A tryptophan in a loop was the most distinctive residue of this site on a GNAT family acetyltransferase from Actinomycetospora. It lay near a hydrophobic patch formed by target helices.

Target sequence: MEIALAAVRPDSPDGLAALRAYAGELARRWPDKAPAPTWTEEFLADDPLALTPPSGIFVVAKQGDRVVGGAGLRYEGADVPPGAGEIKRMWVDPEVRGQGLGTRLLAYLTDLAREAGLRRLVLDTADDLLEARALYAREGFVETEPYNANPYAHHWYTRDLW

Starting 72-residue minibinder: MSDAQERFAEEVIEALPETDGEVESEDGPLDRFLLEMFGEEAKTYAELREKLSELTEEQLTKLFAYVLRQMS

The predicted pose of the binder on its target:
Amino acid sequence: MEIALAAVRPDSPDGLAALRAYAGELARRWPDKAPAPTWTEEFLADDPLALTPPSGIFVVAKQGDRVVGGAGLRYEGADVPPGAGEIKRMWVDPEVRGQGLGTRLLAYLTDLAREAGLRRLVLDTADDLLEARALYAREGFVETEPYNANPYAHHWYTRDLW
Amino acid sequence: MSDAQERFAEEVIEALPETDGEVESEDGPLDRFLLEMFGEEAKTYAELREKLSELTEEQLTKLFAYVLRQMS
Repeated sequence: MEIALAAVRPDSPDGLAALRAYAGELARRWPDKAPAPTWTEEFLADDPLALTPPSGIFVVAKQGDRVVGGAGLRYEGADVPPGAGEIKRMWVDPEVRGQGLGTRLLAYLTDLAREAGLRRLVLDTADDLLEARALYAREGFVETEPYNANPYAHHWYTRDLW
Repeated sequence: MSDAQERFAEEVIEALPETDGEVESEDGPLDRFLLEMFGEEAKTYAELREKLSELTEEQLTKLFAYVLRQMS
């Protein structure tokens, strides 16, 4: 069954499904941390996320009715460099990994960024997200000096779009 | 707070500067988030560290969700 990509609102049913899966995957890295049982809903309730037009855009990947991936692009924010879009919330369902979906999501976001007139893509990530870092390296991102003061980031990447 | 919650709170403390000075919103997004969470109850890093050892369940929930959002 083919996987289809589409822009959605982060608070749509498909957007929430992707973000819930993203948050769940991150939380598994913290098995000994047991905050209140509503942390998922608190995570999902966050907007002022700039992943909604005109401040950004969110994309999901679906196989039939099943959301199997997501990624966002943020055009604005105090920590977003001028002329850049920041990639956020990249997630690919483990069951469909190895099919190039991460590459397709990045390509989709890259096209949207070029159409918006942005000059580069940026992102930050933690040390131990090795699979994501490998994807970014393969797709032409290069490590750069920090563009923000995020204490949970250990690597910063950039890619010129022109 | 449970042992796991205390360990999480300690990790947040370790992500802050080791100074005891005034916290400013320009110091960083975590610093700004904590200033907003505690309001007038904590304005210095020493006070922030003190409040982080006494988090309510609601504060723990918001802080954990925030940390996950920062890991991109």

Every structure and binding outcome here came from computation, with nothing measured. Each step made substitutions in the incumbent, the best binder up to that point.

## Step 1: Ala4Glu and Thr61Lys

Binder Ala4, in helix 1, grazed target Asp32 and Lys33, while Thr61, in helix 4, rested against target Trp39 and Glu42. For this variant, the predicted strength of binding shrank sharply. No reliable pose emerged. Lysine may have crowded Trp39, but the substitutions were not tested separately.

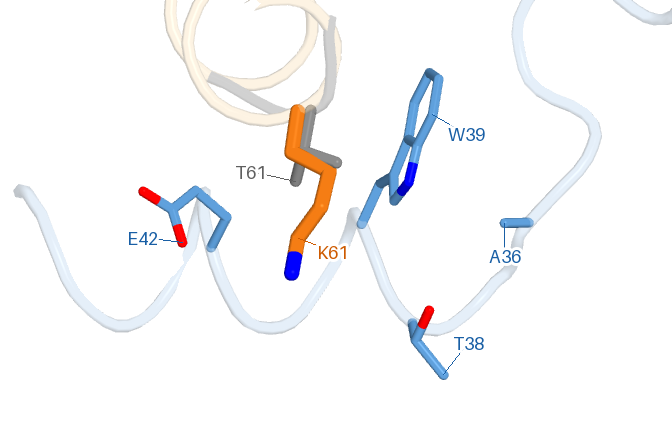
Thr61Lys near target Trp39 and Glu42, with the old side chain gray, the new one orange and target residues blue. Each close-up shows one of several predicted models, with close polar atoms joined by dashes; some don't hold up in repeat predictions, and the text doesn't count them.

## Step 2: Pro29Ile and Arg69Leu

Binder Pro29, in helix 2, touched target Ala149. Arg69, in helix 4, lay against target Phe43, formed a salt bridge with Asp46 and hydrogen-bonded to the Glu42 backbone. The pair was a large predicted loss for binding. The complex could not be modelled confidently; leucine's inability to pair with Asp46 was one plausible cause.

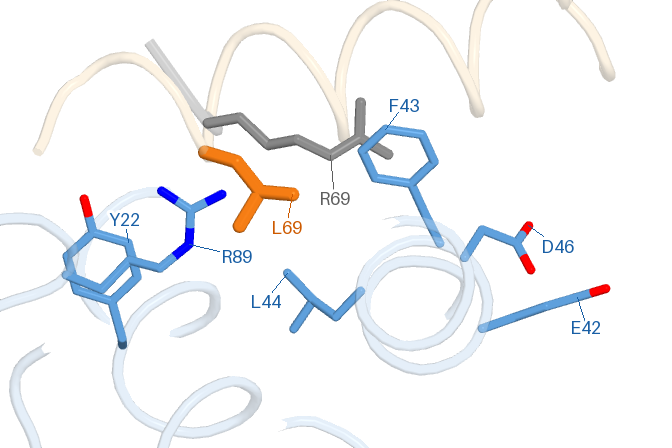
Arg69Leu near target Glu42, Phe43, Asp46 and Arg89.

## Step 3: Gln5Arg and Ala15Glu

In binder helix 1, Gln5 hydrogen-bonded to the backbone of target Ala34, and Ala15 skimmed target Pro151 and Tyr152. The variant was predicted to bind about as strongly as the incumbent, which stayed. Arg5 found no lasting partner, while Glu15 settled against Pro151 and Tyr152, so a loss and a gain may have cancelled.

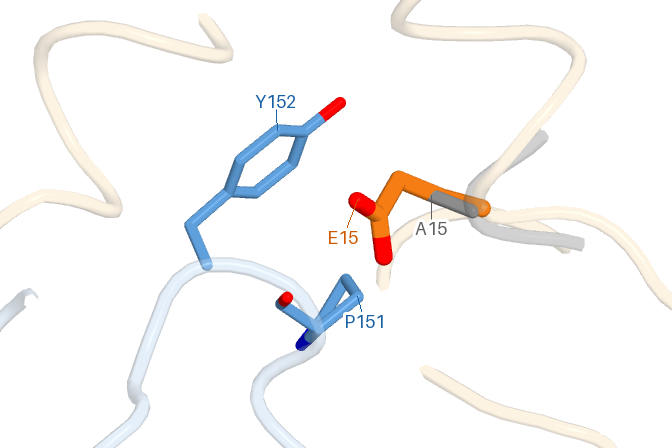
Ala15Glu beside target Pro151 and Tyr152.

## Step 4: Ala15Leu and Tyr66Phe

Binder Ala15 only just reached target Pro151 and Tyr152, and Tyr66, in helix 4, had no consistent target contact. The result was likely a better binder, and it became the incumbent.

Leu15 lay against both target rings, a natural setting for a hydrophobic side chain, while Phe66 still lacked a steady partner. Binder Arg32 gained a salt bridge to target Asp79 and Pro29 reached target Asn150, although Phe8 left target Trp30. The contacts pointed toward Leu15 without isolating it.

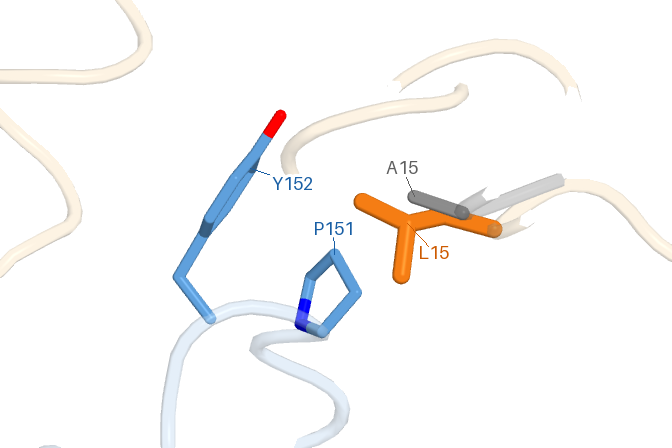
Ala15Leu beside target Pro151 and Tyr152.

## Step 5: Phe8Leu

Binder Phe8, in helix 1, leaned on target Lys33. With leucine there, predicted binding weakened. Leu8 touched target Trp30 instead, and binder Ser72 gained a hydrogen bond to target Asp124. These contacts did not explain the decline, though a broad, flat ring may cover this loop better.

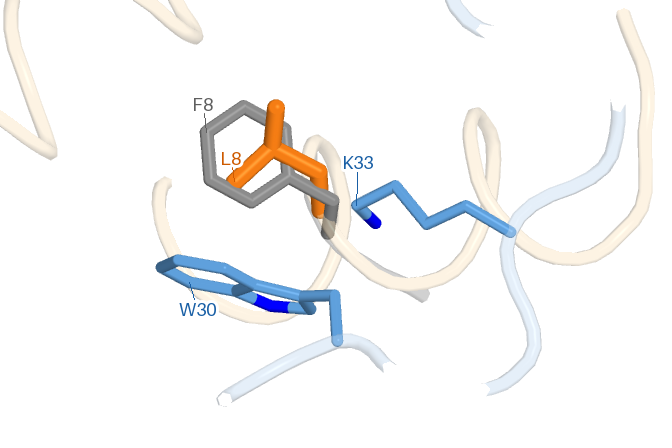
Phe8Leu near target Trp30 and Lys33.

## Step 6: Glu11Arg and Val67Thr

Binder Glu11, in helix 1, brushed target Trp30, and Val67, in helix 4, sat against target Tyr152. Together the substitutions were a predicted gain for binding, and both were carried forward.

Arg11 lay along target Trp30 and Pro31 and formed a salt bridge with Asp32. Thr67 touched Trp30 and Tyr152, hydrogen-bonding to the latter. Binder Arg7 also paired with Asp32 and Phe8 regained Trp30, while Thr61 lost target Trp39. Either substitution could have helped: one put positive charge near an acid, and the other added a hydroxyl with little change in size.

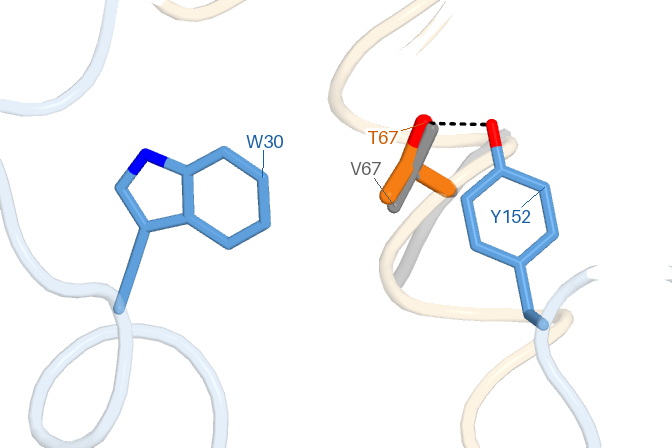
Val67Thr between target Trp30 and Tyr152.

## Step 7: Leu68Lys and Met71Gln

In binder helix 4, Leu68 nestled among target Leu26, Ala27, Trp39 and Phe43, while Met71 lightly touched Trp30, Ala126 and their surroundings. The variant was predicted to bind far less strongly than the incumbent. It took a different pose, in which neither new residue held a target contact. The cost of burying lysine's charge in a hydrophobic pocket was a likely contributor.

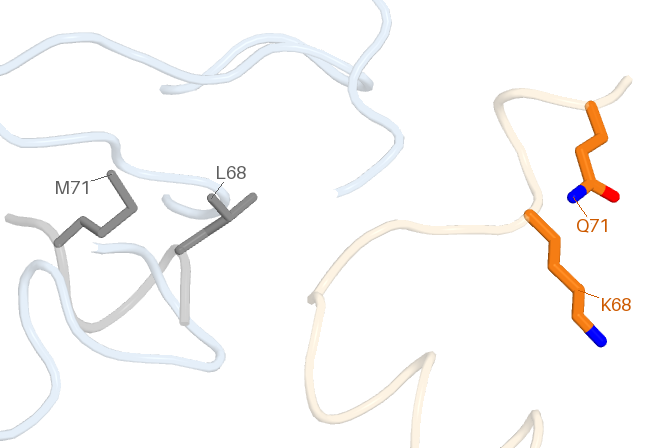
Leu68Lys and Met71Gln, with the old binder laid onto the new pose and no target residue near enough to draw.

## Step 8: Arg7Pro and Phe8Tyr

In helix 1, binder Arg7 formed a salt bridge with target Asp32, and Phe8 contacted target Trp30 and Pro35. This was likely a poorer binder than the incumbent. Pro7 scarcely reached Asp32, Tyr8 traded Pro35 for Asp32, and binder Gln5 lost its hold on Pro35. Proline removed a charge and may have distorted the helix, so tyrosine's own effect remained unclear.

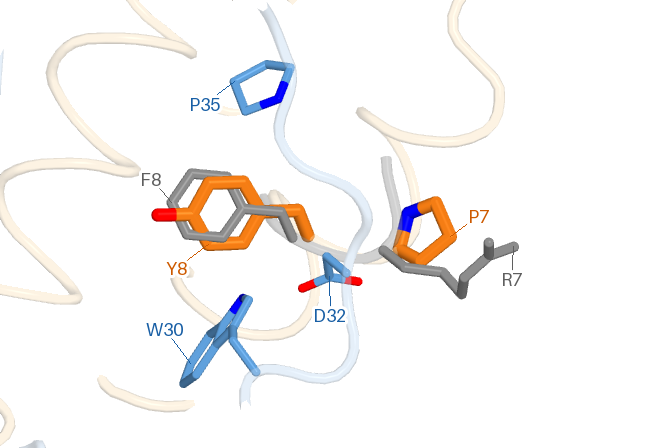
Phe8Tyr and Arg7Pro near target Trp30, Asp32 and Pro35.

## Step 9: Phe8Met and Leu30Asp

Binder Phe8 rested on target Trp30 and Pro35, and binder Leu30, in helix 2, on target Pro151. Modelled binding strength fell steeply, and no dependable pose was found. Losing the aromatic ring and setting a charge against proline could each have hurt.

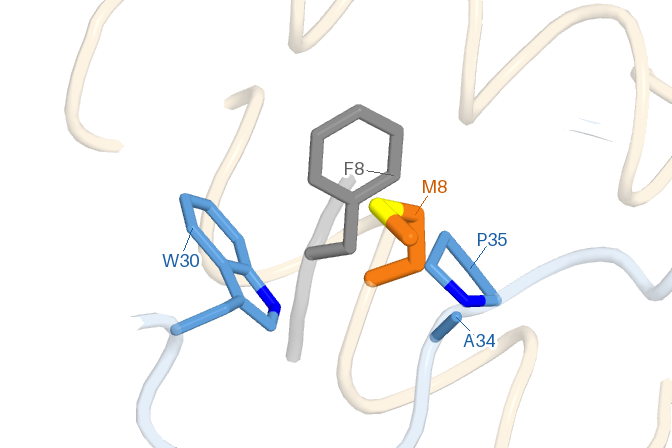
Phe8Met near target Trp30, Ala34 and Pro35, with the variant laid onto the earlier pose.

## Step 10: Leu68Met and Ser72Ala

Binder Leu68 occupied the hydrophobic pocket, and the terminal Ser72 touched target Tyr22 and hydrogen-bonded through its backbone to Tyr22 and Arg89. The pair was predicted to be roughly binding-neutral and was not kept. Met68 retained target Leu26, Trp39 and Phe43, exchanging Ala27 for Trp30. Ala72 kept the backbone bonds, suggesting that the serine hydroxyl was dispensable.

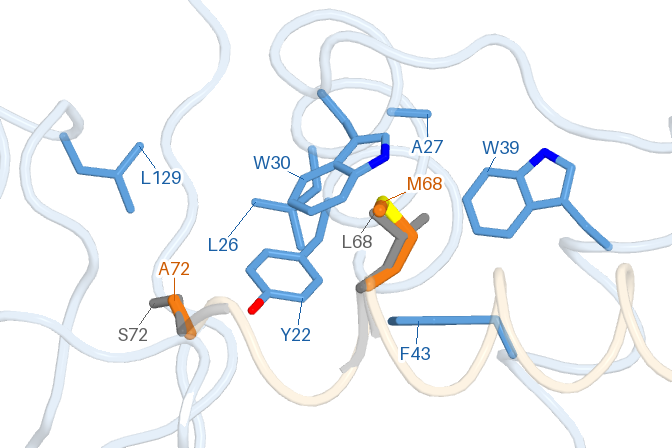
Leu68Met and Ser72Ala with target Tyr22, Leu26, Trp30, Trp39 and Phe43.

## Step 11: Phe8Ile and Lys62Ser

Binder Phe8 spanned target Trp30 and Pro35, while Lys62, in helix 4, lay against target Glu42. The variant was expected to bind much less strongly than the incumbent. Ile8 kept only Pro35, Ser62 hardly reached Glu42, and binder Gln5 came away from Pro35. Reduced coverage of the loop and the loss of a positive charge near Glu42 were both plausible causes.

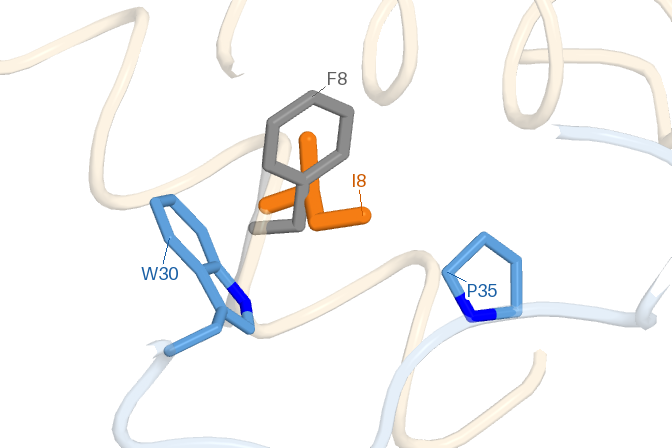
Phe8Ile near target Trp30 and Pro35.

## Step 12: Glu57Ala and Met71Phe

In helix 4, binder Glu57 grazed target Ala36 and Pro37, and Met71 loosely contacted target Trp30, Ala126 and Tyr152, among others. The result was likely a far poorer binder. Its placement was uncertain. A rigid ring may have fitted less readily than flexible methionine, though such light contacts explained little.

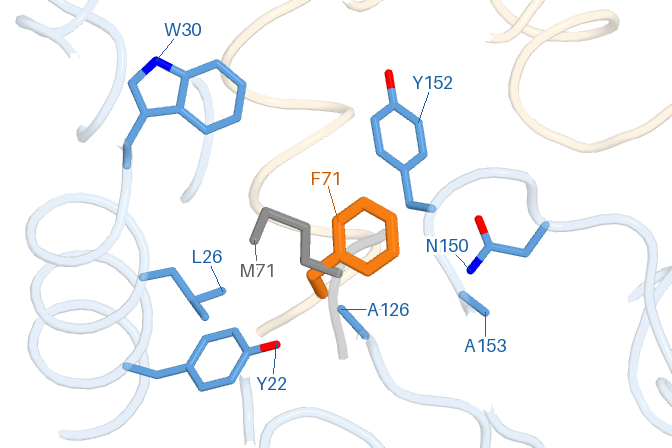
Met71Phe near target Trp30, Ala126 and Tyr152, with the variant laid onto the earlier pose.

## Step 13: Leu68Ile

Binder Leu68 contacted target Leu26, Ala27, Trp39 and Phe43. For the Leu68Ile variant, the predicted strength of binding grew, making it the incumbent. Ile68 reached target Ala23 in place of Ala27 and kept the other partners, while binder Thr61 regained target Trp39. Since methionine had appeared tolerable too, the pocket seemed to accept several nonpolar shapes, with isoleucine's branching fitting best.

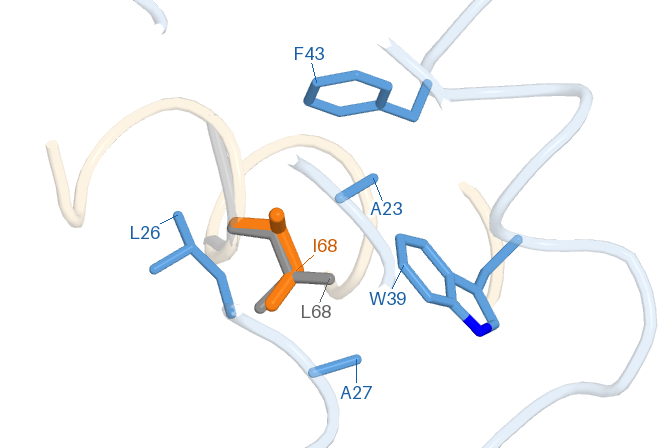
Leu68Ile among target Ala23, Leu26, Ala27, Trp39 and Phe43.

## Step 14: Arg69Met and Gln70Trp

Binder Arg69 paired with target Asp46 and hydrogen-bonded to the Phe43 backbone. Its neighbour Gln70 hydrogen-bonded to target Asn150 and touched Tyr152. The substitutions were a heavy predicted loss for binding. No trustworthy pose remained, perhaps because these largely nonpolar side chains could not reproduce the polar links.

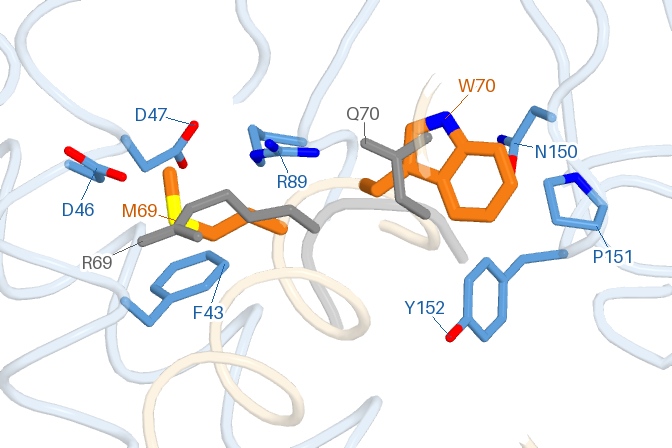
Arg69Met and Gln70Trp near target Asp46, Asn150 and Tyr152, with the variant laid onto the earlier pose.

## Step 15: Thr67Tyr and Met71Phe

Binder Thr67 touched target Trp30 and hydrogen-bonded to Tyr152. Met71 also touched Trp30 and shared a backbone hydrogen bond with target Ala126. The variant was predicted to bind far more weakly than the incumbent.

Tyr67 kept both neighbours but lost the hydrogen bond, and Phe71 contacted target Tyr22, Leu26, Ala126 and Tyr152. Binder Arg11 lost target Pro31 and Asp32, suggesting that the added bulk disturbed the surrounding fit.

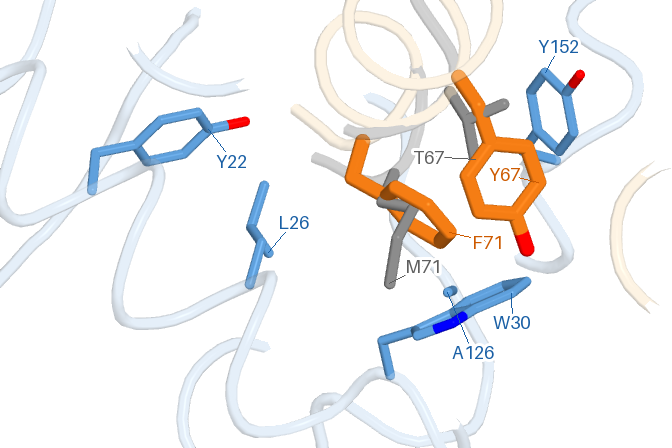
Met71Phe and Thr67Tyr among target Tyr22, Leu26, Trp30, Ala126 and Tyr152.

## Step 16: Arg69Thr and Gln70Arg

Binder Arg69 engaged target Phe43 and Asp46, and Gln70 engaged target Asn150 and Tyr152. This was likely a much poorer binder, and its pose was unresolved. Threonine could not supply the salt bridge, and an arginine one position along the helix probably faced the wrong way to replace it.

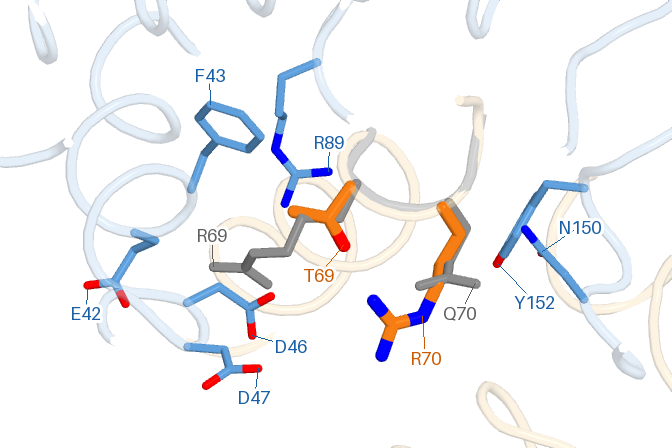
Arg69Thr and Gln70Arg near target Asp46, Arg89 and Asn150, with Phe43 and Tyr152.

## Step 17: Leu30Val and Arg69Tyr

Binder Leu30 touched target Pro151, while Arg69 bridged to target Asp46. Predicted binding strength dropped sharply, with no convincing pose. Valine shortened the reach toward Pro151, and tyrosine removed the charge. Every replacement of Arg69 had fared badly, though always alongside another substitution.

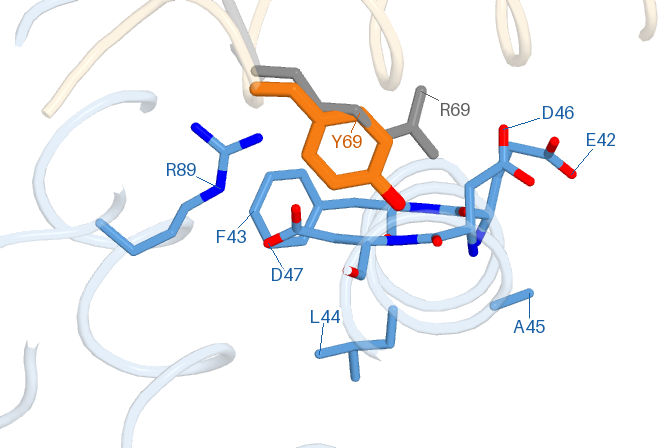
Arg69Tyr near target Phe43, Asp46 and Arg89, with the variant laid onto the earlier pose.

## Step 18: Arg7Tyr

Binder Arg7 lay against target Asp32 in a salt bridge. Arg7Tyr was a large predicted loss for binding. The variant could not be placed with confidence. As with proline earlier, the positive charge was gone, and this lone substitution strengthened the inference that it mattered.

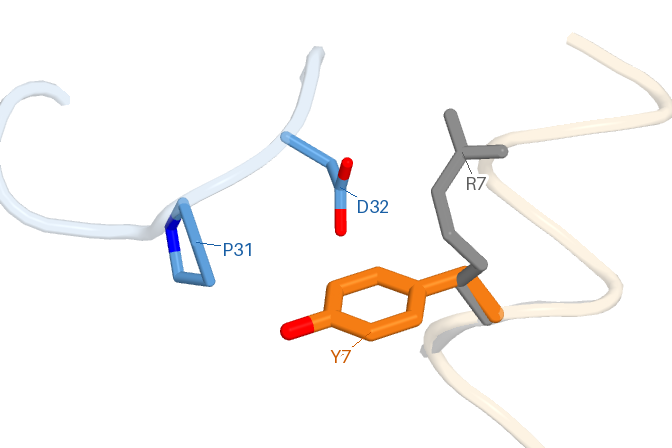
Arg7Tyr near target Pro31 and Asp32, with the variant laid onto the earlier pose.

## Step 19: Leu30Arg

Binder Leu30 rested against target Pro151. The variant was predicted to bind far less strongly than the incumbent. Arg30 still touched Pro151, but binder Pro29 lost target Ala149 and Asn150, and binder Arg32 lost its salt bridge to target Asp79. Leucine's size and nonpolar character may have seated helix 2, which would also fit the aspartate and valine results.

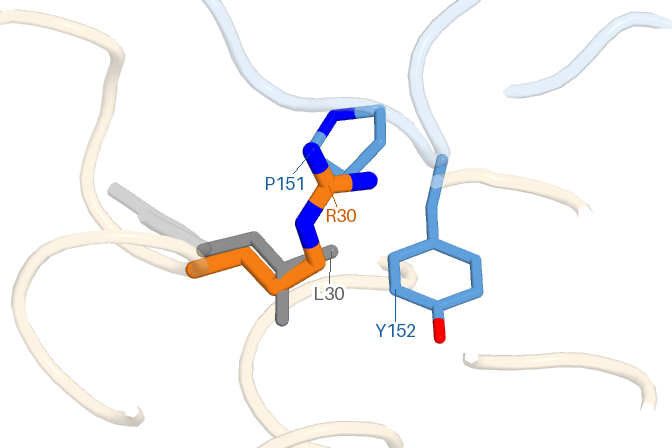
Leu30Arg beside target Pro151 and Tyr152.

## The resulting design

The best design came from step 13 and carried Glu11Arg, Ala15Leu, Tyr66Phe, Val67Thr and Leu68Ile. It was predicted to bind far better than the starting binder, with a confidently modelled interface.

Final sequence: MSDAQERFAERVIELLPETDGEVESEDGPLDRFLLEMFGEEAKTYAELREKLSELTEEQLTKLFAFTIRQMS

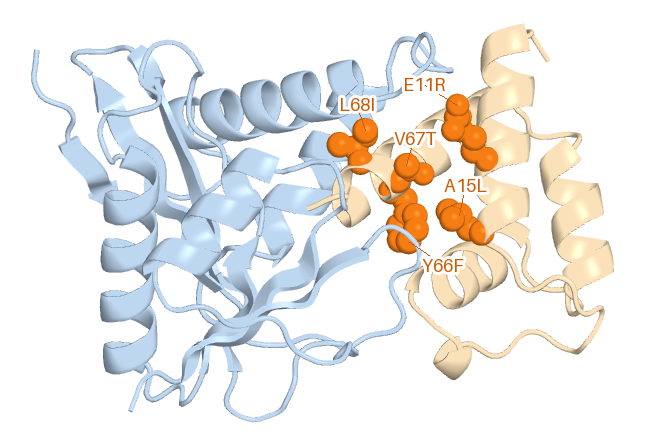
The final complex, with the target pale blue, the binder pale orange and side chains that differ from the start as orange spheres.

## What the target wanted

The predictions favored a hydrophobic centre, with isoleucine at binder position 68 against target Ala23, Leu26, Trp39 and Phe43. Binder Phe64 and Phe8 covered target Trp30 and Pro35, while leucines at binder positions 15 and 30 met target Pro151.

Around that centre, they favored arginines at binder positions 7 and 11 for target Asp32, and at 69 for target Asp46. The small, polar Thr67 and the amide of Gln70 supplied hydrogen bonds to target Tyr152 and Asn150, respectively.

They disfavored charge at binder positions 30 and 68, aromatic bulk at 67 and 71, and replacing Arg7, Phe8 or Arg69. Single substitutions directly supported the preferences at 7, 8, 30 and 68; the rest came from paired changes or contacts alone and were less certain.